# Designing a nanobody against a bacterial PEGA domain

How does a binder grip a surface of strands and loops that mixes tyrosine rings and aliphatic side chains with charged groups? It must cover the nonpolar parts closely while finding partners for the polar atoms it buries. That is the problem posed by this site on a bacterial PEGA domain-containing protein. All structures here are computed, and each effect on binding comes from a calculation on the interface rather than an experiment.

Target sequence: MHHLHRFIFFSVAMVLAATSCSHVTFAPKSRQGLMLLAIPPSAQVYVDHRYWGTGIELERIPRLLPIGRHELLIVTPDHYPYYSTFTLKAHELLRRRPGLVRISEK

Starting nanobody (VHH): QVKLEESGGGLVQAGGSLRLSCAASGRTSGISFVGWFRQTPGKERELVAAINFQWGTIHYADSVKGRFTISRDNAKSTVYLQMNSLKPEDTAVYYCAAIKAAEGRLYWGPGTQVTVSS

Predicted complex (target, then binder):
């Protein structure tokens, strides 16, 4: 799970680090995430203001996120929009069953 | 980029009315969803009303049905929330949200305070 992360070699390594900086030390790989359960196949899911995909694409698939607070918005053709926040601790896989409410026919 | 700004909040007595506006500026074409949400301290934001232009649907929370009406002004890229028969429990910060589906982006406004006194 651990990718190395916080070392930079000195003069020679600076050149190498510049050529490979996307791979080595610059962002620790996230080890925690969100897995959505029981969401409608047609749901359109937004996390932290960014589109994640549809319910089909995301059902029971863990997606990694940084530690800390996040927001979730789910919109569907036939359910009320669902909004929630959640907080991820290190190494936590948060399972969320949003329980979307179908639109009343009134 | 889209910027949203709510206006029309304020202090009103119970039974009164307010009209909130959500004005969009910047690259506003292609907004597919606009929603009004509200939040009180210590609680999550909750849906109040929404228009989805992709599916042609309008939604209201049960607590506001018959009292609140969401509408839009195409000429100004503005969505309104008409709030009638206001109750103290409607006191909250009201936020608008918009989705630009083609960009995969969600935008929030900074919110406007609504306070309903008894």
């Amino acid at each position: 799970m651990h990718h190395l992360h916080r070392f930079i070699f000195f003069s020679v390594a600076m050149v190498l680090a510049a050529t490979s900086c996307s791979h080595v030390t610059f962002a620790p790989k996230s080890r925690q995430g969100l897995m959505l359960l029981a969401i409608p196949p047609s749901a359109q899911v937004y996390v932290d203001h960014r589109y994640w995909g549809t319910g089909i694409e995301l059902e029971r698939i863990p997606r990694l996120l940084p530690i800390g607070r996040h927001e979730l918005l789910i919109v569907t053709p036939d359910h009320y929009p669902y909004y929630s926040t959640f907080t991820l601790k290190a190494h936590e896989l948060l399972r969320r069953r949003p329980g979307l409410v179908r639109i009343s026919e009134k | 980029q889209v910027k949203l700004e709510e206006s029309g909040g304020g202090l009103v007595q119970a039974g009164g009315s307010l009209r909130l506006s959500c004005a969009a500026s910047g690259r506003t074409s292609g907004i597919s969803f606009v929603g009004w949400f509200r939040q009180t301290p210590g609680k999550e934001r909750e849906l109040v009303a929404a228009i989805n232009f992709q599916w042609g649907t309008i939604h209201y929370a049960d607590s506001v049905k018959g009292r609140f009406t969401i509408s839009r002004d195409n000429a100004k890229s503005t969505v309104y929330l008409q709030m009638n028969s206001l109750k103290p429990e409607d006191t909250a910060v009201y936020y608008c949200a918009a989705i630009k589906a083609a960009e995969g982006r969600l935008y929030w406004g900074p919110g406007t305070q609504v306070t309903v006194s008894s």

Numbering runs sequentially along each chain, without an antibody numbering scheme. The nanobody meets the target with all three CDR loops and part of its framework. Each variant is built on, and compared with, the best design so far, called the current lead. We begin with the starting nanobody in that role.

## 1. Ala101Gly

The Ala101Gly variant shows reduced predicted binding. Ala101, in CDR3, only grazes target Tyr46, and glycine does the same, so the contacts do not explain the loss. Removing the methyl group may make the loop more flexible and costlier to order.

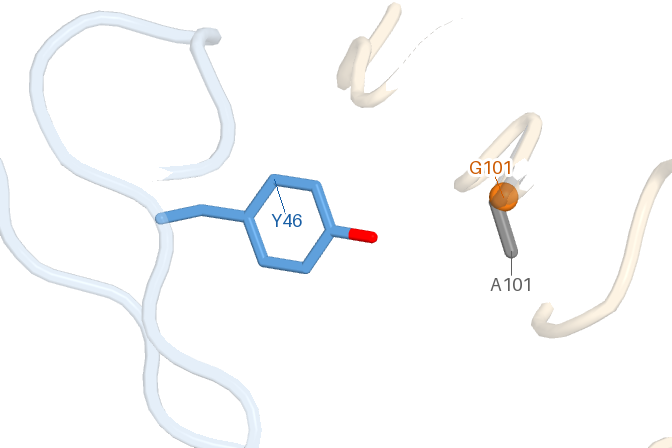
Ala101Gly beside target Tyr46, with the old side chain gray, the new one orange and target residues blue, as in all close-ups. Dashes in these pictures mark polar contacts in a single prediction; a bond that most other predictions lack is treated as absent in the text.

## 2. Ile99Trp

Per the model, binding after Ile99Trp moves sharply downward. Ile99 of CDR3 rests against target Tyr46 and Val75. Tryptophan keeps Val75 but trades Tyr46 for Pro81, and the nanobody adopts a different pose. The indole is suitably nonpolar but probably has the wrong shape for this spot.

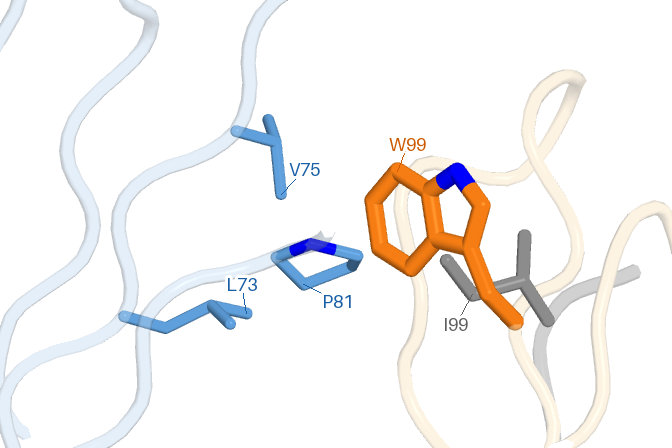
Ile99Trp with target Leu73, Val75 and Pro81, the old binder overlaid on the new pose.

## 3. Gly104Tyr

What Gly104Tyr does is greatly reduce predicted binding. Gly104, in CDR3, forms a backbone-to-backbone hydrogen bond with target Tyr51, whereas the variant has no reliable pose. Glycine permits close approach and unusual backbone angles, either of which this bond may require.

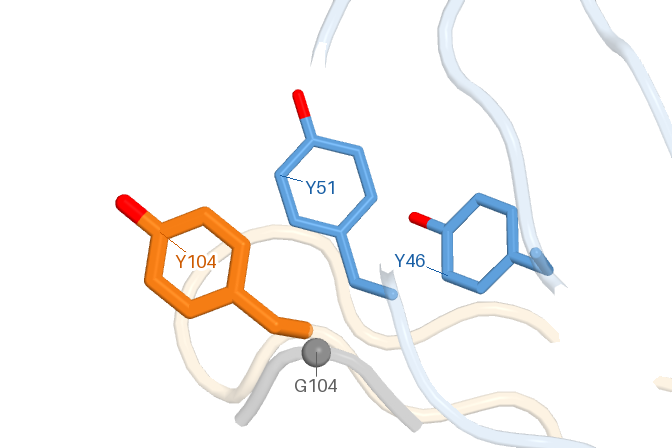
Gly104Tyr near target Tyr46 and Tyr51.

## 4. Gly104Asp

The Gly104Asp variant shows much weaker modelled binding. The pose shifts, and position 104 exchanges target Tyr51 for a backbone hydrogen bond with Leu93 and a salt bridge with Arg95. Meanwhile, binder Trp55, His59 and Lys65 lose their contacts with target Gln44, Ile103 and Tyr80, respectively. A new salt bridge need not repay a disrupted interface, and two very different replacements now suggest that this position needs glycine.

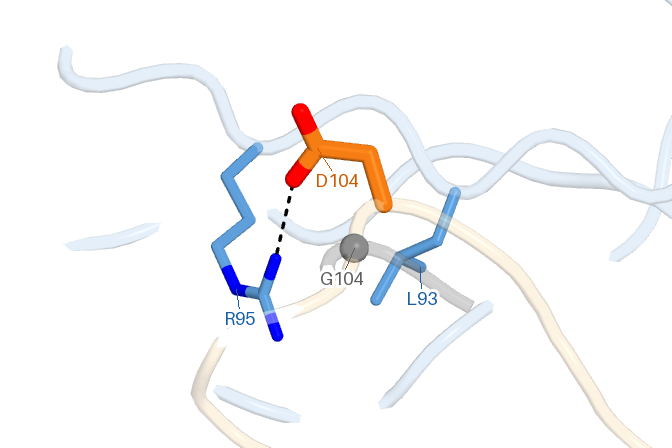
Gly104Asp with target Leu93 and Arg95, the old binder overlaid on the new pose.

## 5. Trp55Asn

Predicted binding after Trp55Asn falls steeply. Trp55 of CDR2 lies against four target residues: Gln44, Val75, Thr76 and Pro77. With asparagine, the model cannot place the nanobody with confidence. A small polar amide presumably cannot replace the broad surface of the indole.

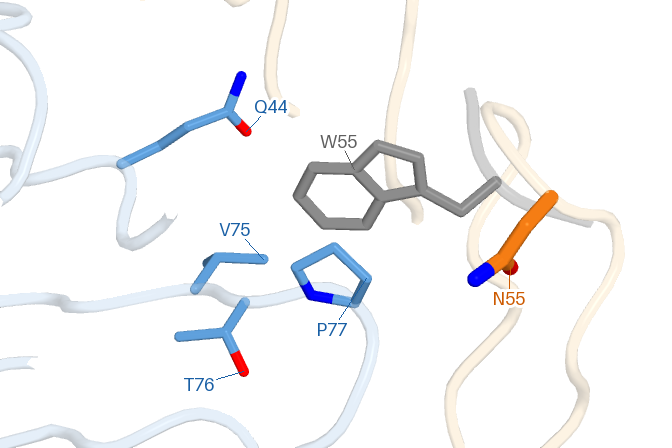
Trp55Asn with target Gln44, Val75, Thr76 and Pro77.

## 6. Arg105Asn

What Arg105Asn does, in the model, is cut binding severely. Arg105 of CDR3 lies against target Arg50, bringing two positive charges together. Removing one might seem helpful, yet the variant has no dependable pose. Arginines can stack their flat guanidinium groups and long chains, and that contact may outweigh the repulsion.

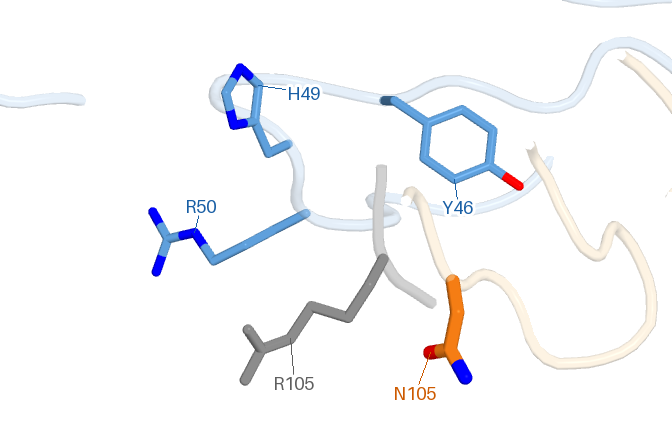
Arg105Asn with target Tyr46, His49 and Arg50.

## 7. Ile99Tyr

The Ile99Tyr variant shows greatly reduced predicted binding. Isoleucine's contacts with target Tyr46 and Val75 give way to a complex with no trustworthy pose. As with tryptophan, a flat ring seems a poor substitute for the compact branched chain.

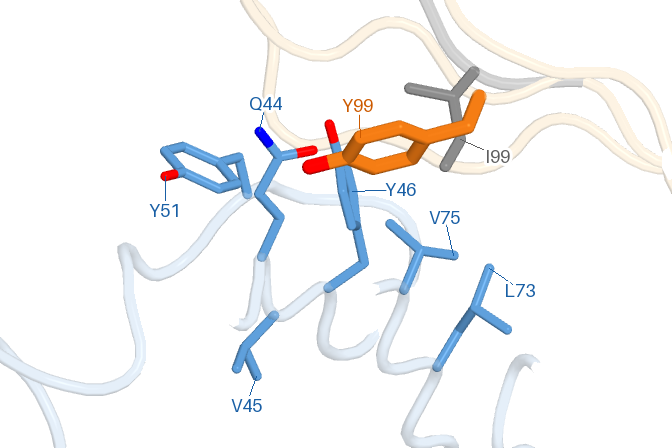
Ile99Tyr overlaid on the earlier pose, among target residues including Tyr46, Leu73 and Val75.

## 8. Phe33Tyr

Per the model, binding after Phe33Tyr drops a long way. Phe33 of CDR1 sits on target Val75 and Pro81, and adding just a hydroxyl leaves the pose uncertain. The likely reason is that this nonpolar patch offers the hydroxyl neither room nor a hydrogen-bond partner.

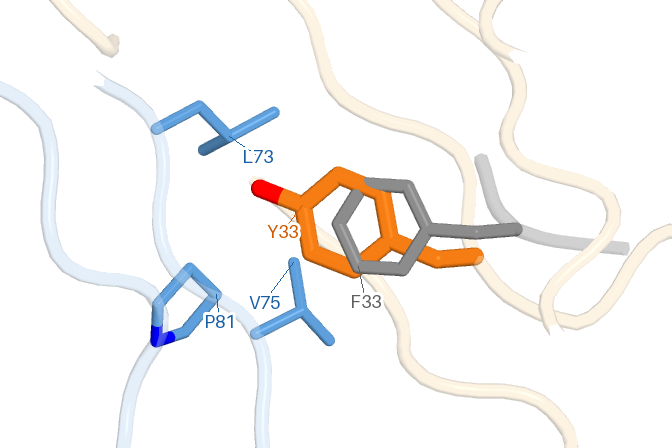
Phe33Tyr with target Leu73, Val75 and Pro81.

## 9. Leu106Arg

The effect of Leu106Arg is a large loss of predicted binding. Leu106 of CDR3 does two jobs: its backbone hydrogen-bonds to that of target His49, and it nestles against His49 and Leu73. The arginine variant yields no convincing pose, plausibly because a long, charged chain is costly to bury there.

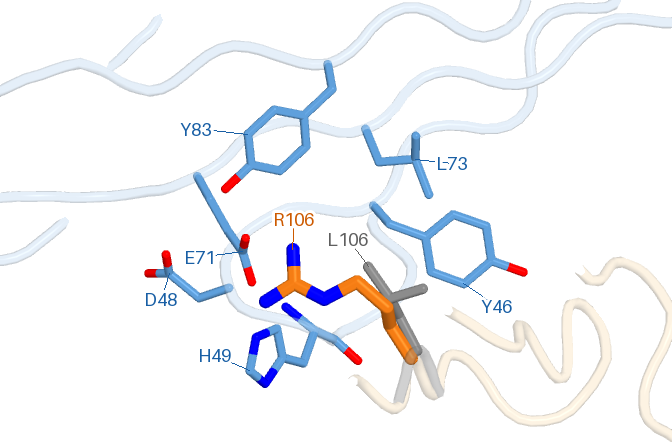
Leu106Arg overlaid on the earlier pose, among target residues including His49, Glu71 and Leu73.

## 10. Arg105Gln

The Arg105Gln variant shows far weaker computed binding. Where arginine presses against target Arg50, glutamine only brushes Tyr46, His49 and Arg50. This supports the inference that arginine's close contact is worth more than relief from charge repulsion.

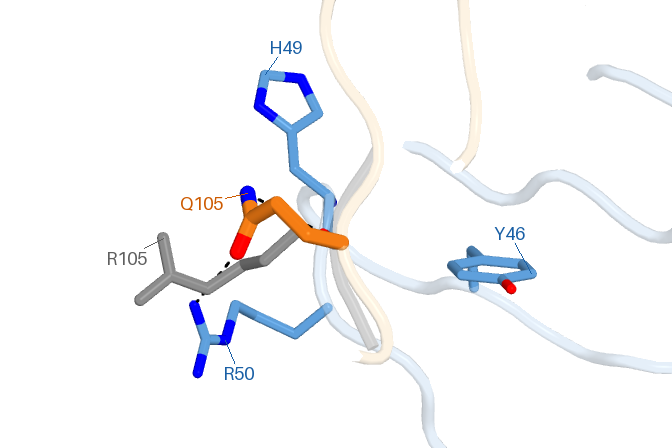
Arg105Gln with target Tyr46, His49 and Arg50.

## 11. Gly56Lys

Predicted binding after Gly56Lys moves upward, and this variant becomes the current lead. Neither glycine nor lysine at this CDR2 position keeps a steady contact with the target, so contacts do not explain the gain. A side chain here may restrain the loop that carries the neighboring Trp55.

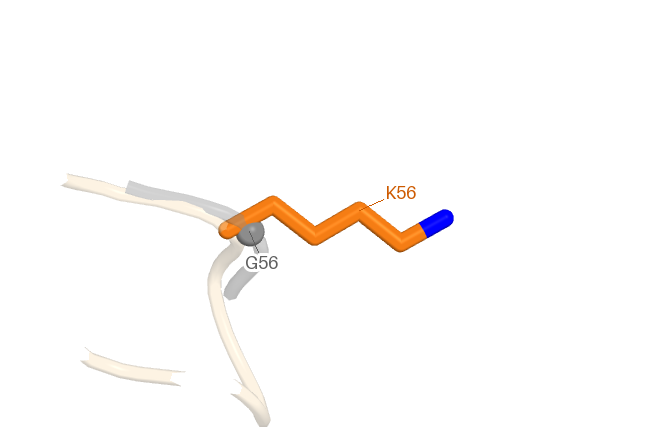
Gly56Lys, with no target residue close enough to be drawn.

## 12. Ala101Arg

What Ala101Arg does is leave predicted binding about as it was. Alanine skims target Tyr46, while arginine skims Gln44, Tyr46 and Tyr51. Binder Gln54 also gains a hydrogen bond to target Gln44, without net benefit. Position 101 seems to have room for a long side chain, but the current lead keeps alanine.

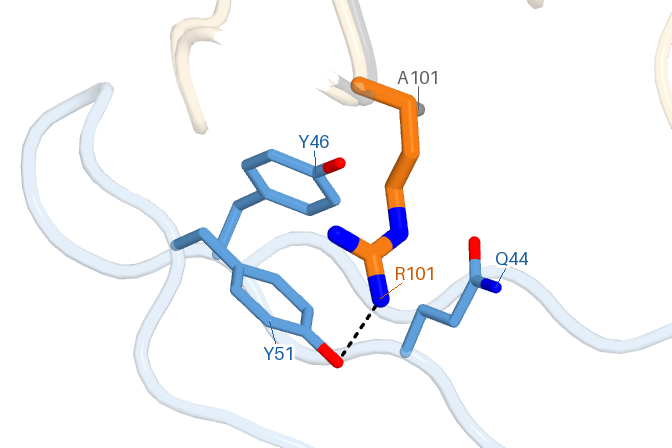
Ala101Arg with target Gln44, Tyr46 and Tyr51.

## 13. Lys56Arg

The Lys56Arg variant shows essentially unchanged predicted binding. Neither residue holds a lasting contact with the target, and two long, positive side chains appear interchangeable here. Lysine stays in the current lead.

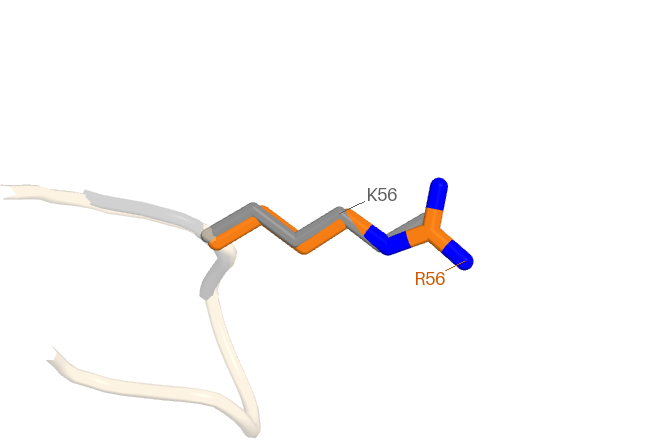
Lys56Arg, with no target residue within drawing distance.

## 14. Ile99Leu

Per the model, binding after Ile99Leu moves far downward. Leucine keeps target Val75 but swaps Tyr46 for Pro81, and the pose shifts. Binder Phe33 loses target Val75, binder Phe37 loses Tyr83, and binder Glu44 loses a hydrogen bond to Thr85. New contacts do not compensate: binder Phe33 and Ala50 reach target Tyr80, and Glu44 forms a salt bridge with target Arg96.

Leucine is an isomer of isoleucine, so size alone cannot explain the three substitutions at position 99. Isoleucine's particular shape, branched at the beta carbon, is probably what fits.

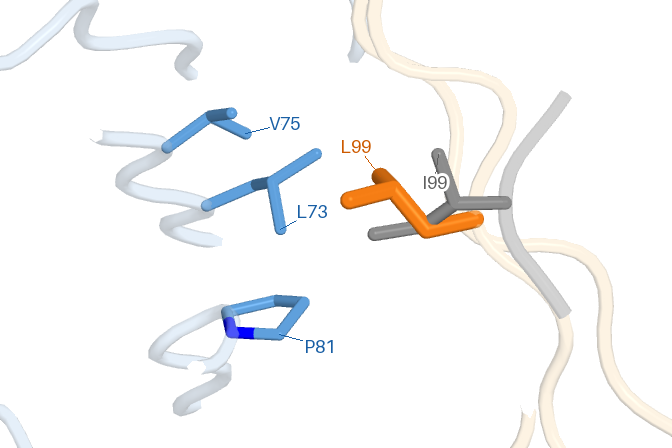
Ile99Leu with target Leu73, Val75 and Pro81, the old binder overlaid on the new pose.

## 15. Arg105Asn with Lys56 present

On the current lead, Arg105Asn reduces predicted binding, though by less than it did on the starting design. Asparagine hydrogen-bonds to target Arg50 in place of arginine's packing. Binder Ile99 gains contact with target Leu73, while binder Lys65 loses its hydrogen bond to target Tyr80. Even with a polar partner, an amide appears unable to match arginine here.

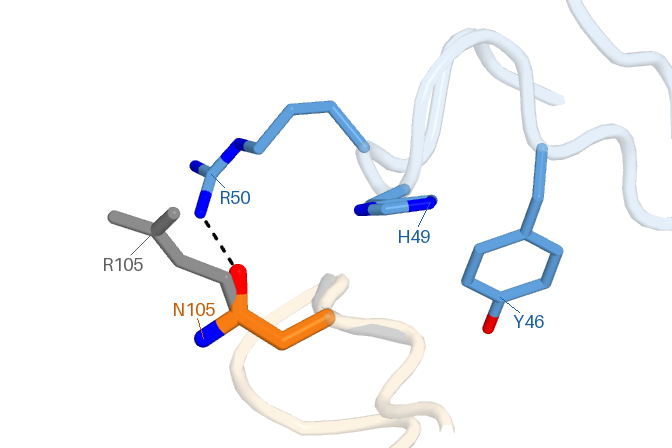
Arg105Asn in the Lys56 background, with target Tyr46, His49 and Arg50.

## 16. Lys100Asn

The Lys100Asn variant shows improved predicted binding and becomes the current lead. Neither residue at this CDR3 position touches the target steadily, but the adjacent Ile99 gains contact with target Leu73. The mutation may help the loop settle. That contact also appears in variant 15, however, so it does not guarantee a gain.

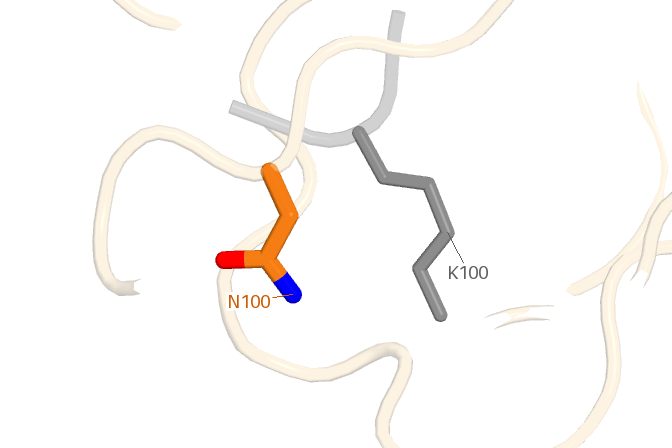
Lys100Asn, with no target residue near enough to be shown.

## 17. Ala102Tyr

Modelled binding after Ala102Tyr moves neither up nor down to any real extent. Neither side chain at this CDR3 position makes a stable target contact, so the added ring seems to have nothing to grip. The current lead keeps alanine.

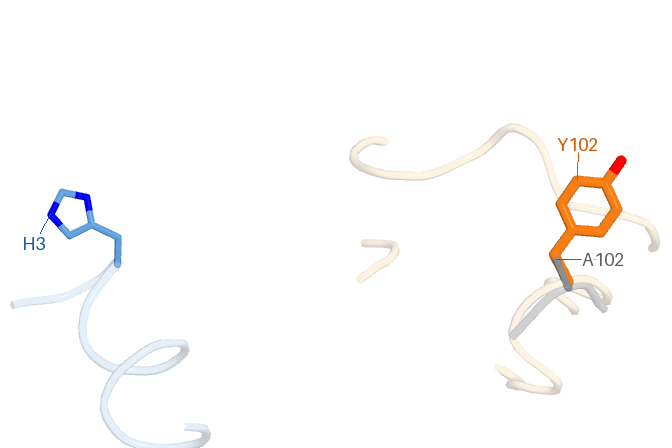
Ala102Tyr with target His3.

## The resulting design

The best design overall is Gly56Lys/Lys100Asn. Its predicted binding is far better than that of the starting nanobody, and its interface is modelled with confidence.

Final sequence: QVKLEESGGGLVQAGGSLRLSCAASGRTSGISFVGWFRQTPGKERELVAAINFQWKTIHYADSVKGRFTISRDNAKSTVYLQMNSLKPEDTAVYYCAAINAAEGRLYWGPGTQVTVSS

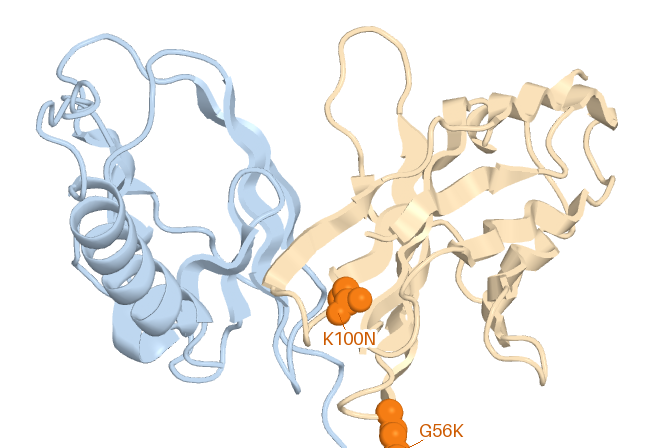
The whole final complex, with the target pale blue, the binder pale orange and the side chains that differ from the start as orange spheres.

## What this target wants from a binder

The predictions favor closely fitted nonpolar side chains on the target patch around Leu73, Val75 and Pro81. In the binder, that means a ring without a hydroxyl at Phe33, a broad aromatic at Trp55, beta-branched Ile99 and aliphatic Leu106. They also favor Gly104, whose backbone pairs with target Tyr51, and Arg105 against target Arg50, despite the like charges.

The framework supplies further contacts, although no variant tests them. Binder Phe37, Arg45 and Trp108 lie against target Tyr83, and binder Glu44, Lys65 and Trp108 hydrogen-bond to target Thr85, Tyr80 and Glu71, respectively.

The predictions argue against glycine at binder position 101, amides at 105, and added polarity or altered shape in the nonpolar core, even when the mutation looks conservative. They favor keeping that core intact and tuning its neighbors, with lysine or arginine at 56 and asparagine at 100, positions that make no steady contact with the target.